Interviewer: A tryptophan sits on a strand at this mostly helical site, beside a lysine. The target is a winged helix-turn-helix domain-containing protein from Methanosarcina sp. Z-7115, and the design is a 78-residue minibinder.

The target sequence: MDMEDLNSKIGKTSRALYQKLEEGESALNRIISEKFSEGSSMDTEDLNLKIGEAAGVLYRRLEKGECTLSQIKNYLAENGFDASIAIMAIGWLAREDKIHAYKASNIWLLKLN

The starting binder: SSEKLAALKALLKEFIASGEASPETKEQARKAIKVIEEKEEEEDTEEIIEEVFLIFVQSFPNPEQFWFFLQKFYILLN

Backbone model:
């Protein structure tokens, strides 16, 4: 589901929320436009495909035991996924209720549910 | 950069001010703002954004809010 589909399913009250966030989003969009002005383009389908692939790789790694965030980022980098995609893969699995993150001894750890 | 962290704080403050989030999710957003404020002068911006993400990853009760924020985190980390 892309973000426009999500927005269309958000009710009237939720739309008011996103309208109030618009000013912060405008500043963020300016920063993003500057970063992407050099011709990088990625549509939602390409991003979802990459995140899904990374999520599968991450899931299989976590079957072997819990990992720190640094270990996950390094492992996914070895498999061709940058740190942004690694974070998105964590989000993907968490949305599916397949993993959780917790902090122990000031270190973030991730494990399968 | 400080601009990314300021934008993230602003987004979190507006989220707290809205009526859309549960009390638990608002509390996690407040914790995230504290993390940003405590660390913005001392730590790498990407590490701070990642920590904010991890605070939130367990707190979003509905899929629409989750995807909205996930997109924002992706943008901030690129």

How do they meet?

Designer: The binder's third helix lies against that tryptophan, target W108, while its first and fourth helices cover hydrophobic residues on the target's helices. These structures and all the binding effects, however believable, are computed rather than measured. Each trial is compared with the parent sequence, the best design up to that point.

Interviewer: The first trial changes A to E at position 10 and E to S at position 46. Does that help or hurt?

Designer: It helps, in the prediction, and both changes are kept. On the first helix, A10 has no lasting contact, whereas the longer E10 rests against target S26 and hydrogen-bonds to the backbone of target A27. Position 46 makes no stable contact either way, so E10 is the likelier cause, though it isn't tested alone.

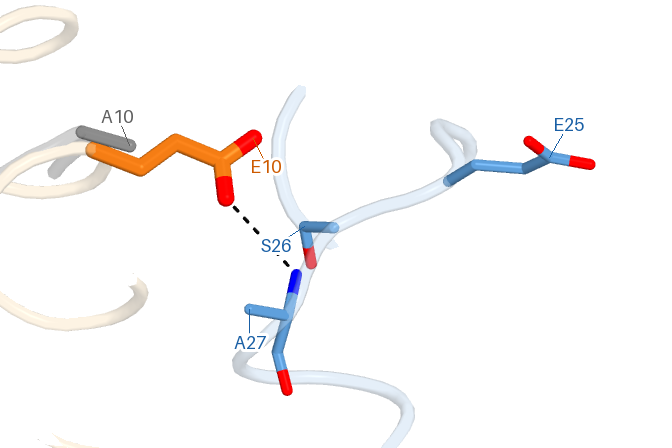
A to E at position 10, with the old side chain gray, the new one orange, and target E25, S26 and A27 blue. Throughout, dashed lines are the polar contacts of just the one model drawn; some don't hold up in repeat predictions, and the text doesn't count them.

Interviewer: V to A at position 57, with Q to Y at position 71: binding up, down or flat?

Designer: Flat, as modelled, so the parent sequence stays. On the fourth helix, Q71 only grazes target T44, while Y71 lies against target T44 and L47 and hydrogen-bonds to target N48. On the third helix, the smaller A57 loosens its contact with target G91. Gain and loss may cancel.

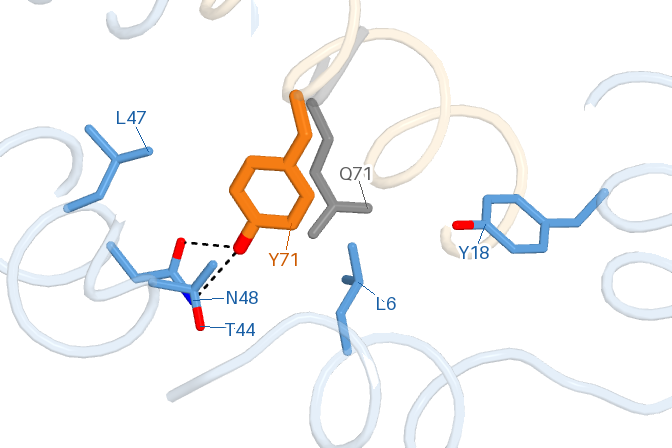
Q to Y at position 71, with target T44, L47 and N48.

Interviewer: How would you classify F to V at position 56, Q to P at position 58 and Q to Y at position 71?

Designer: As predicted to enhance affinity, and all three carry forward. Y71 again reaches target T44, L47 and N48, and adds target M42. Its ring suits that hydrophobic patch, and its hydroxyl offers a polar anchor. Position 56 stays off the interface, and P58, in a loop, gives up a hydrogen bond to target A101. The tyrosine probably helps, but shares the trial.

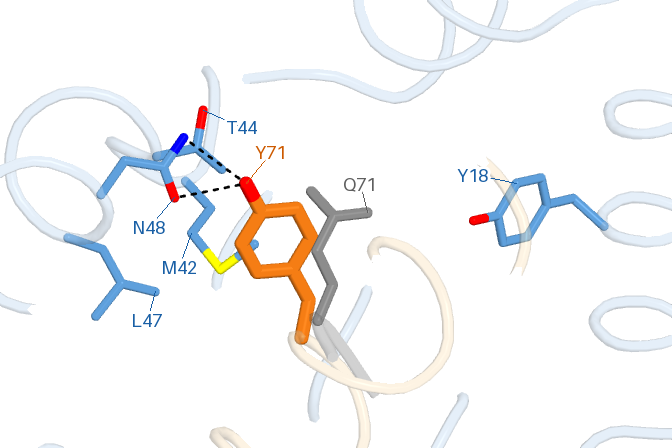
Q to Y at position 71, with target M42, T44, L47 and N48.

Interviewer: Suppose I'm weighing an order for V to A at position 57 with F to E at position 68. Better or worse?

Designer: Worse; predicted binding drops. F68, on the fourth helix, sits against target Y18 and L21, but E68 holds neither, and the binder shifts. A charge is probably a poor replacement for a ring there. A57 does contact target G91 this time.

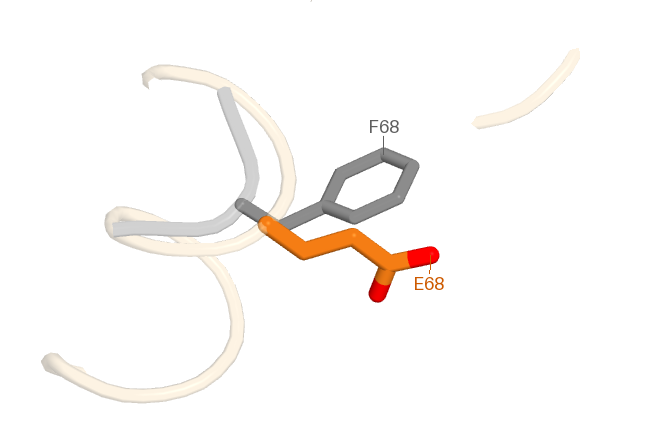
F to E at position 68, with the old binder laid onto the new pose and no target residue near enough to draw.

Interviewer: Were the binder to carry K to E at position 31, E to D at position 51 and I to L at position 55, how would it fare?

Designer: Likely worse than the parent sequence, by the prediction. On the third helix, E51 forms a salt bridge with target K103 and leans on target W108. The shorter D51 hydrogen-bonds to that tryptophan but loses the bridge here, which may be the cost. L55 keeps isoleucine's contact with the same ring, and position 31 has no steady partner.

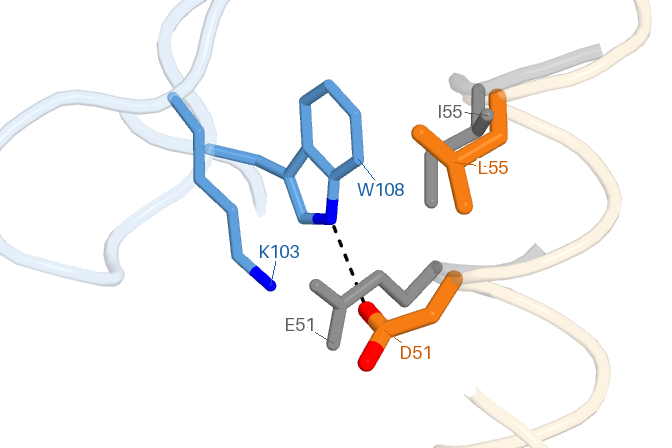
E to D at position 51 and I to L at position 55, with target K103 and W108.

Interviewer: Are A to I at position 7, E to R at position 51 and F to Y at position 66 an improvement?

Designer: No, a large predicted regression, with no reliable placement of the binder. In the parent sequence, A7 touches target L28, E51 pairs with target K103, and F66 covers target G91 and R95. Arginine could repel the lysine and the larger residues could crowd their neighbors, but I can't separate those possibilities.

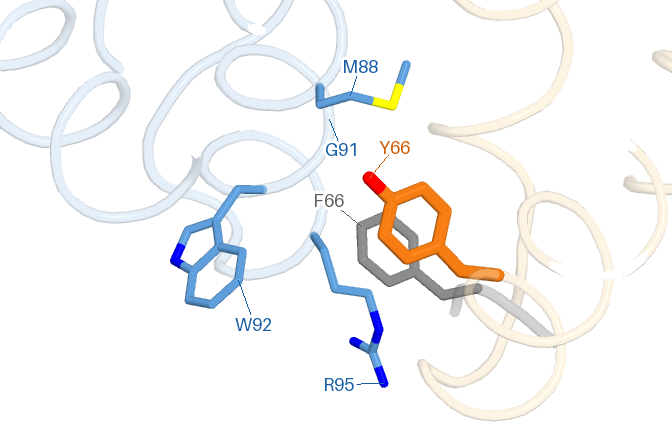
F to Y at position 66, laid onto the earlier pose, with target M88, G91, W92 and R95.

Interviewer: Does A to L at position 6, with P to T at position 63, help or hurt?

Designer: Neither, in the model, so neither is kept. Position 6 finds no regular partner here, and T63, like the proline, only brushes target R95.

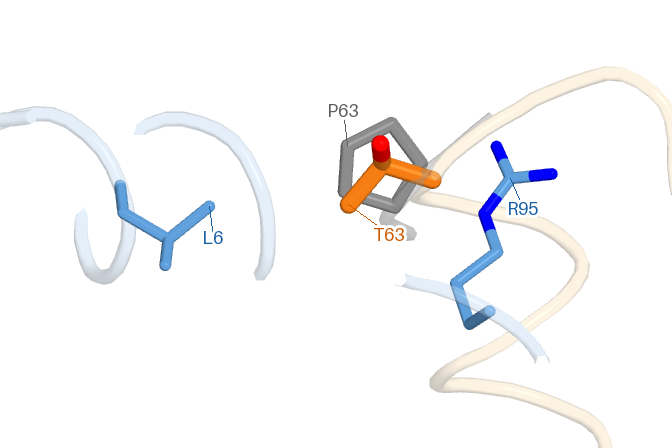
P to T at position 63, with target L6 and R95.

Interviewer: Up, down or flat after E to D at position 51 and K to V at position 72?

Designer: Predicted binding is up, and both join the parent sequence. This time D51 keeps the salt bridge to target K103 while hydrogen-bonding to target W108. On the fourth helix, K72 has no lasting contact in the parent sequence, whereas V72 settles against target L28, a hydrophobic match. Since aspartate also appears in a losing variant, its value may depend on the accompanying changes.

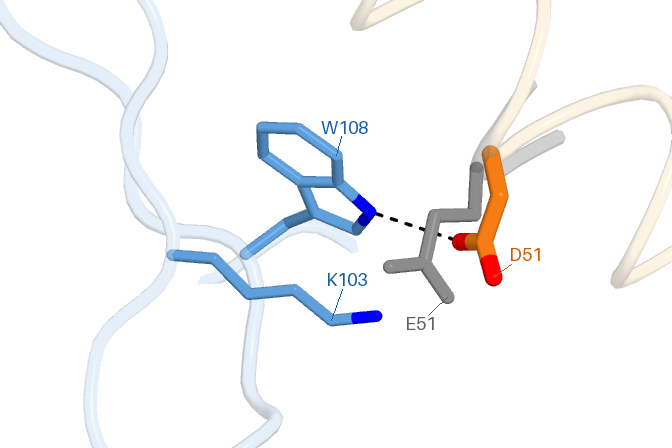
E to D at position 51, with target K103 and W108.

Interviewer: Classify E to K at position 3, E to K at position 64 and Y to L at position 71.

Designer: Affinity-reducing, as computed. Y71 by now spans target L6, I10, M42, T44 and L47; leucine only skims that patch and cannot hydrogen-bond to target N48. K3 trades a salt bridge with target R30 for one with target E34, and K64 gains contacts with target G11 and S14. Losing the tyrosine seems the likeliest cost.

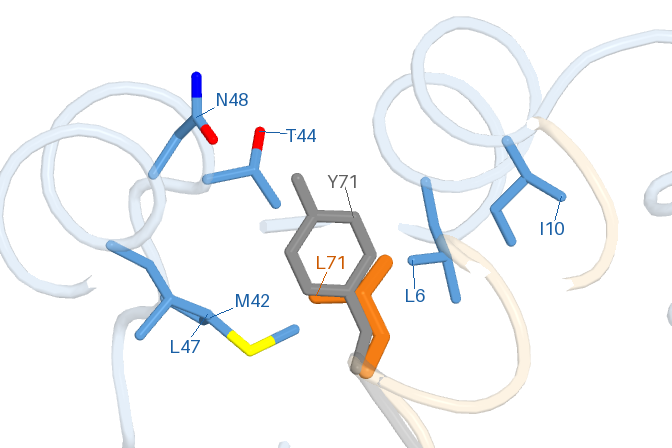
Y to L at position 71, with target L6, I10, M42, T44, L47 and N48.

Interviewer: If I ordered E to D at position 3, P to N at position 63 and L to I at position 70, should I expect better or worse?

Designer: Neither; predicted binding is about the same, and the parent sequence stands. D3 keeps the bridge to target R30 but leaves target I31, I70 still meets target M88, and N63 adds a hydrogen bond to target R95 without evident net benefit.

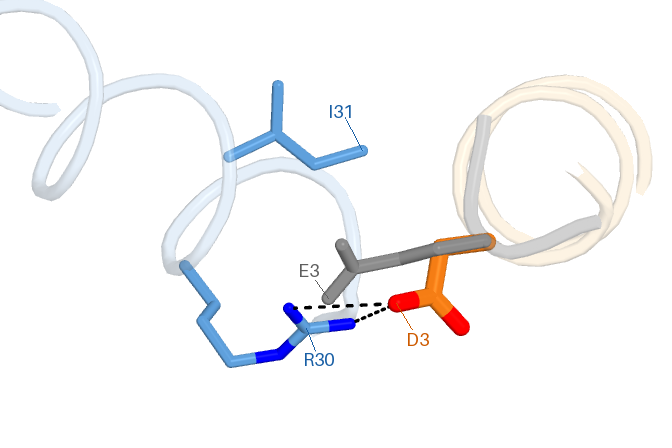
E to D at position 3, with target R30 and I31.

Interviewer: How would the binder fare with K to M at position 4, Y to G at position 71 and V to W at position 72?

Designer: Far worse, by the prediction, which yields no trustworthy arrangement. Glycine removes the tyrosine's broad contact and tends to destabilize helices, while tryptophan may be too bulky where valine meets target L28. K4 only grazes target I31 to begin with. The blame can't be assigned to one change.

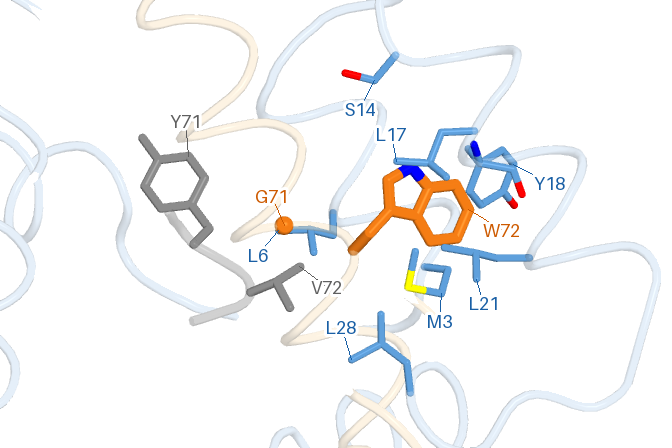
Y to G at position 71 and V to W at position 72, laid onto the earlier pose, with target L6, Y18, L21 and L28.

Interviewer: Do E to L at position 10, L to F at position 11 and Y to F at position 74 improve binding?

Designer: No, they are a predicted regression. L10 still touches target S26 but cannot hydrogen-bond to the backbone of target A27, which may matter. F11 retains target L21 and L28, and F74 retains target M42, L47, S84 and M88, so their own contacts don't explain the drop.

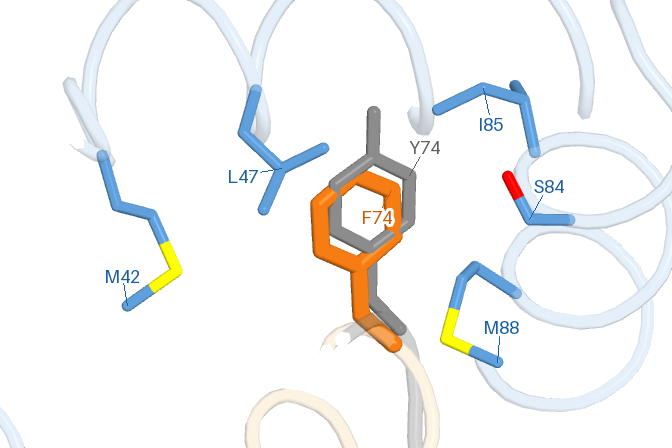
Y to F at position 74, with target M42, L47, S84 and M88.

Interviewer: Y to L at position 71 and Y to I at position 74: help or hurt?

Designer: They hurt badly in the model. L71 is left just brushing target M42, and I74 keeps target S84 and M88 but loses target M42 and L47. The two rings, one helical turn apart, share a patch that these smaller side chains apparently cannot fill.

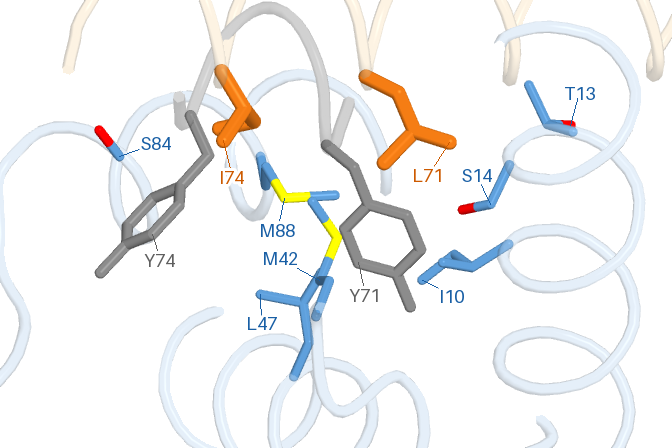
Y to L at position 71 and Y to I at position 74, with target M42, L47, S84 and M88.

Interviewer: Which way does binding go with L to V at position 54, E to L at position 64 and F to A at position 66?

Designer: Sharply down, as predicted, with no dependable binding position. In the parent sequence, L54 bridges target I90 and W108, and F66 lies over target G91, where the missing side chain leaves room for a ring. Shrinking both plausibly leaves gaps. E64 has only glancing contact with target I10 and T13.

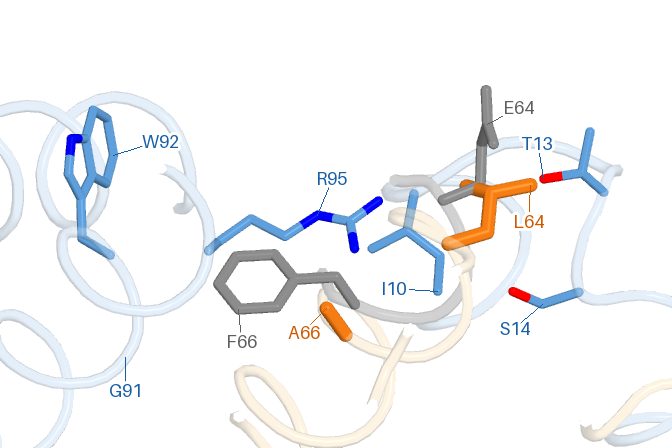
E to L at position 64 and F to A at position 66, laid onto the earlier pose, with target I10, T13, G91 and R95.

Interviewer: How do you class A to V at position 29 with I to L at position 55?

Designer: Neutral for predicted affinity, so neither is adopted. Position 29, on the second helix, stays clear of the interface, and L55 meets target W108 as isoleucine does. That suggests leucine isn't the main problem in the earlier variant carrying it.

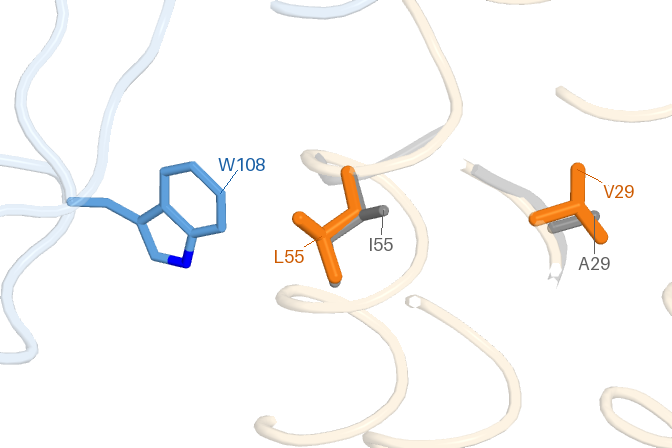
I to L at position 55 and A to V at position 29, with target W108.

Interviewer: Say I'm considering A to L at position 6 with E to K at position 24. Better or worse?

Designer: About the same, in the prediction, and the parent sequence holds. L6 now reaches target A27, but binder E10 loses contact with target S26, perhaps an even trade. Position 24 engages nothing consistently with either charge.

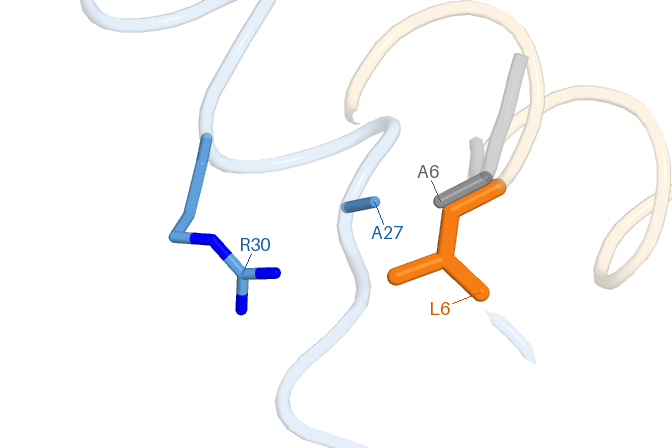
A to L at position 6, with target A27 and R30.

Interviewer: And were it to carry A to L at position 6 with N to Q at position 78?

Designer: Likely on par, as modelled, so these aren't kept either. L6 makes the same trade. At the binder's tail, Q78 preserves the hydrogen bond to target S84 and rests against target K35 in place of a backbone hydrogen bond.

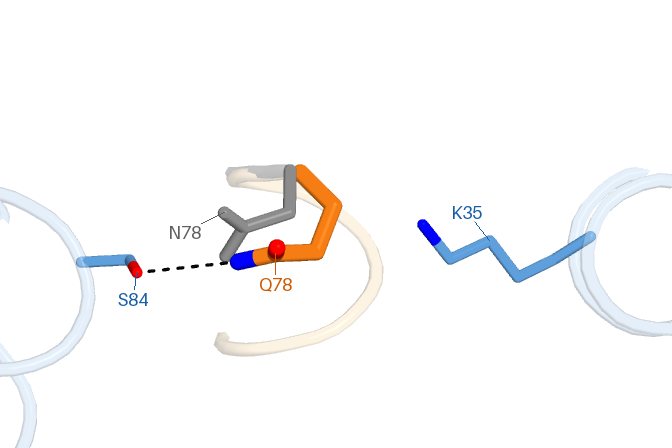
N to Q at position 78, with target K35 and S84.

Interviewer: Is there an improvement from E to A at position 10, F to K at position 68 and N to Q at position 78?

Designer: No, a predicted regression. A10 gives up target S26 and A27. F68 touches target M3, I10 and L21, while K68 only grazes target Y18, so either charge seems ill suited there. Q78 still bonds to target S84 and appears in a neutral variant, making the other changes likelier causes.

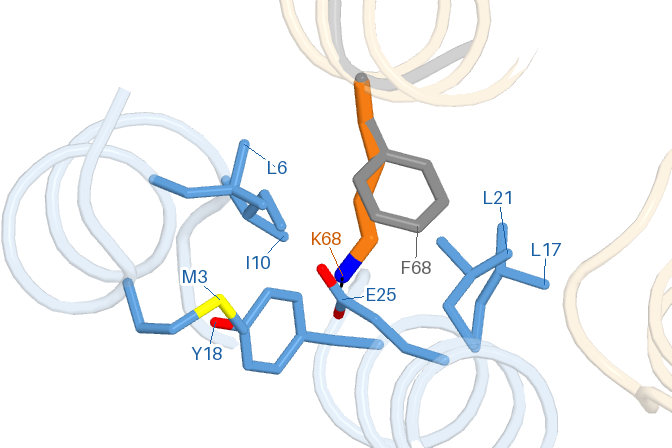
F to K at position 68, with target M3, I10, Y18 and L21.

Interviewer: Which design is best overall?

Designer: The one from the eighth trial, predicted to bind far better than the start, with a confidently modelled interface. It carries the new residues E10, S46, D51, V56, P58, Y71 and V72.

Its sequence: SSEKLAALKELLKEFIASGEASPETKEQARKAIKVIEEKEEEEDTSEIIEDVFLIVVPSFPNPEQFWFFLYVFYILLN

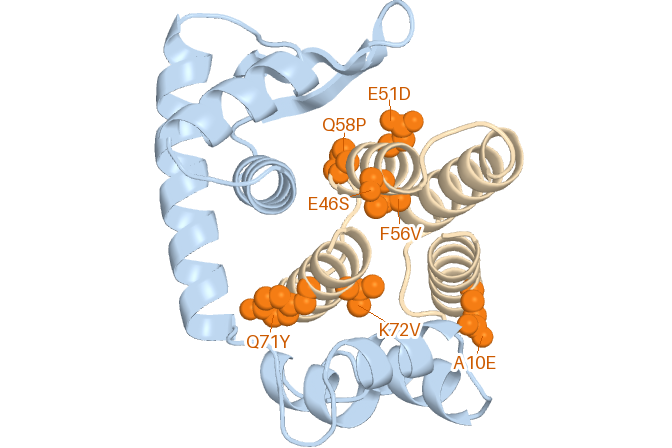
The final complex, with the target pale blue, the binder pale orange, and side chains that differ from the start as orange spheres.

Interviewer: What does this target want from a binder?

Designer: The predictions favor an aromatic face on the binder's fourth helix: F66 over target G91, F68 against target M3, I10 and L21, and rings at 71 and 74 on target M42 and L47, with Y71 also bonding to target N48. They favor a compact hydrophobic residue at 72 against target L28, and aliphatic residues at 54 and 55 on target W108. Around that core, they favor an acid at 51 that reaches target K103 and a glutamate at 10 for the backbone of target A27.

They disfavor charge at 68 and smaller, nonaromatic residues at 71, especially when 74 loses its ring too. Arginine at 51, tryptophan at 72 and shrinking 54 and 66 also look risky, though each is seen only alongside other changes.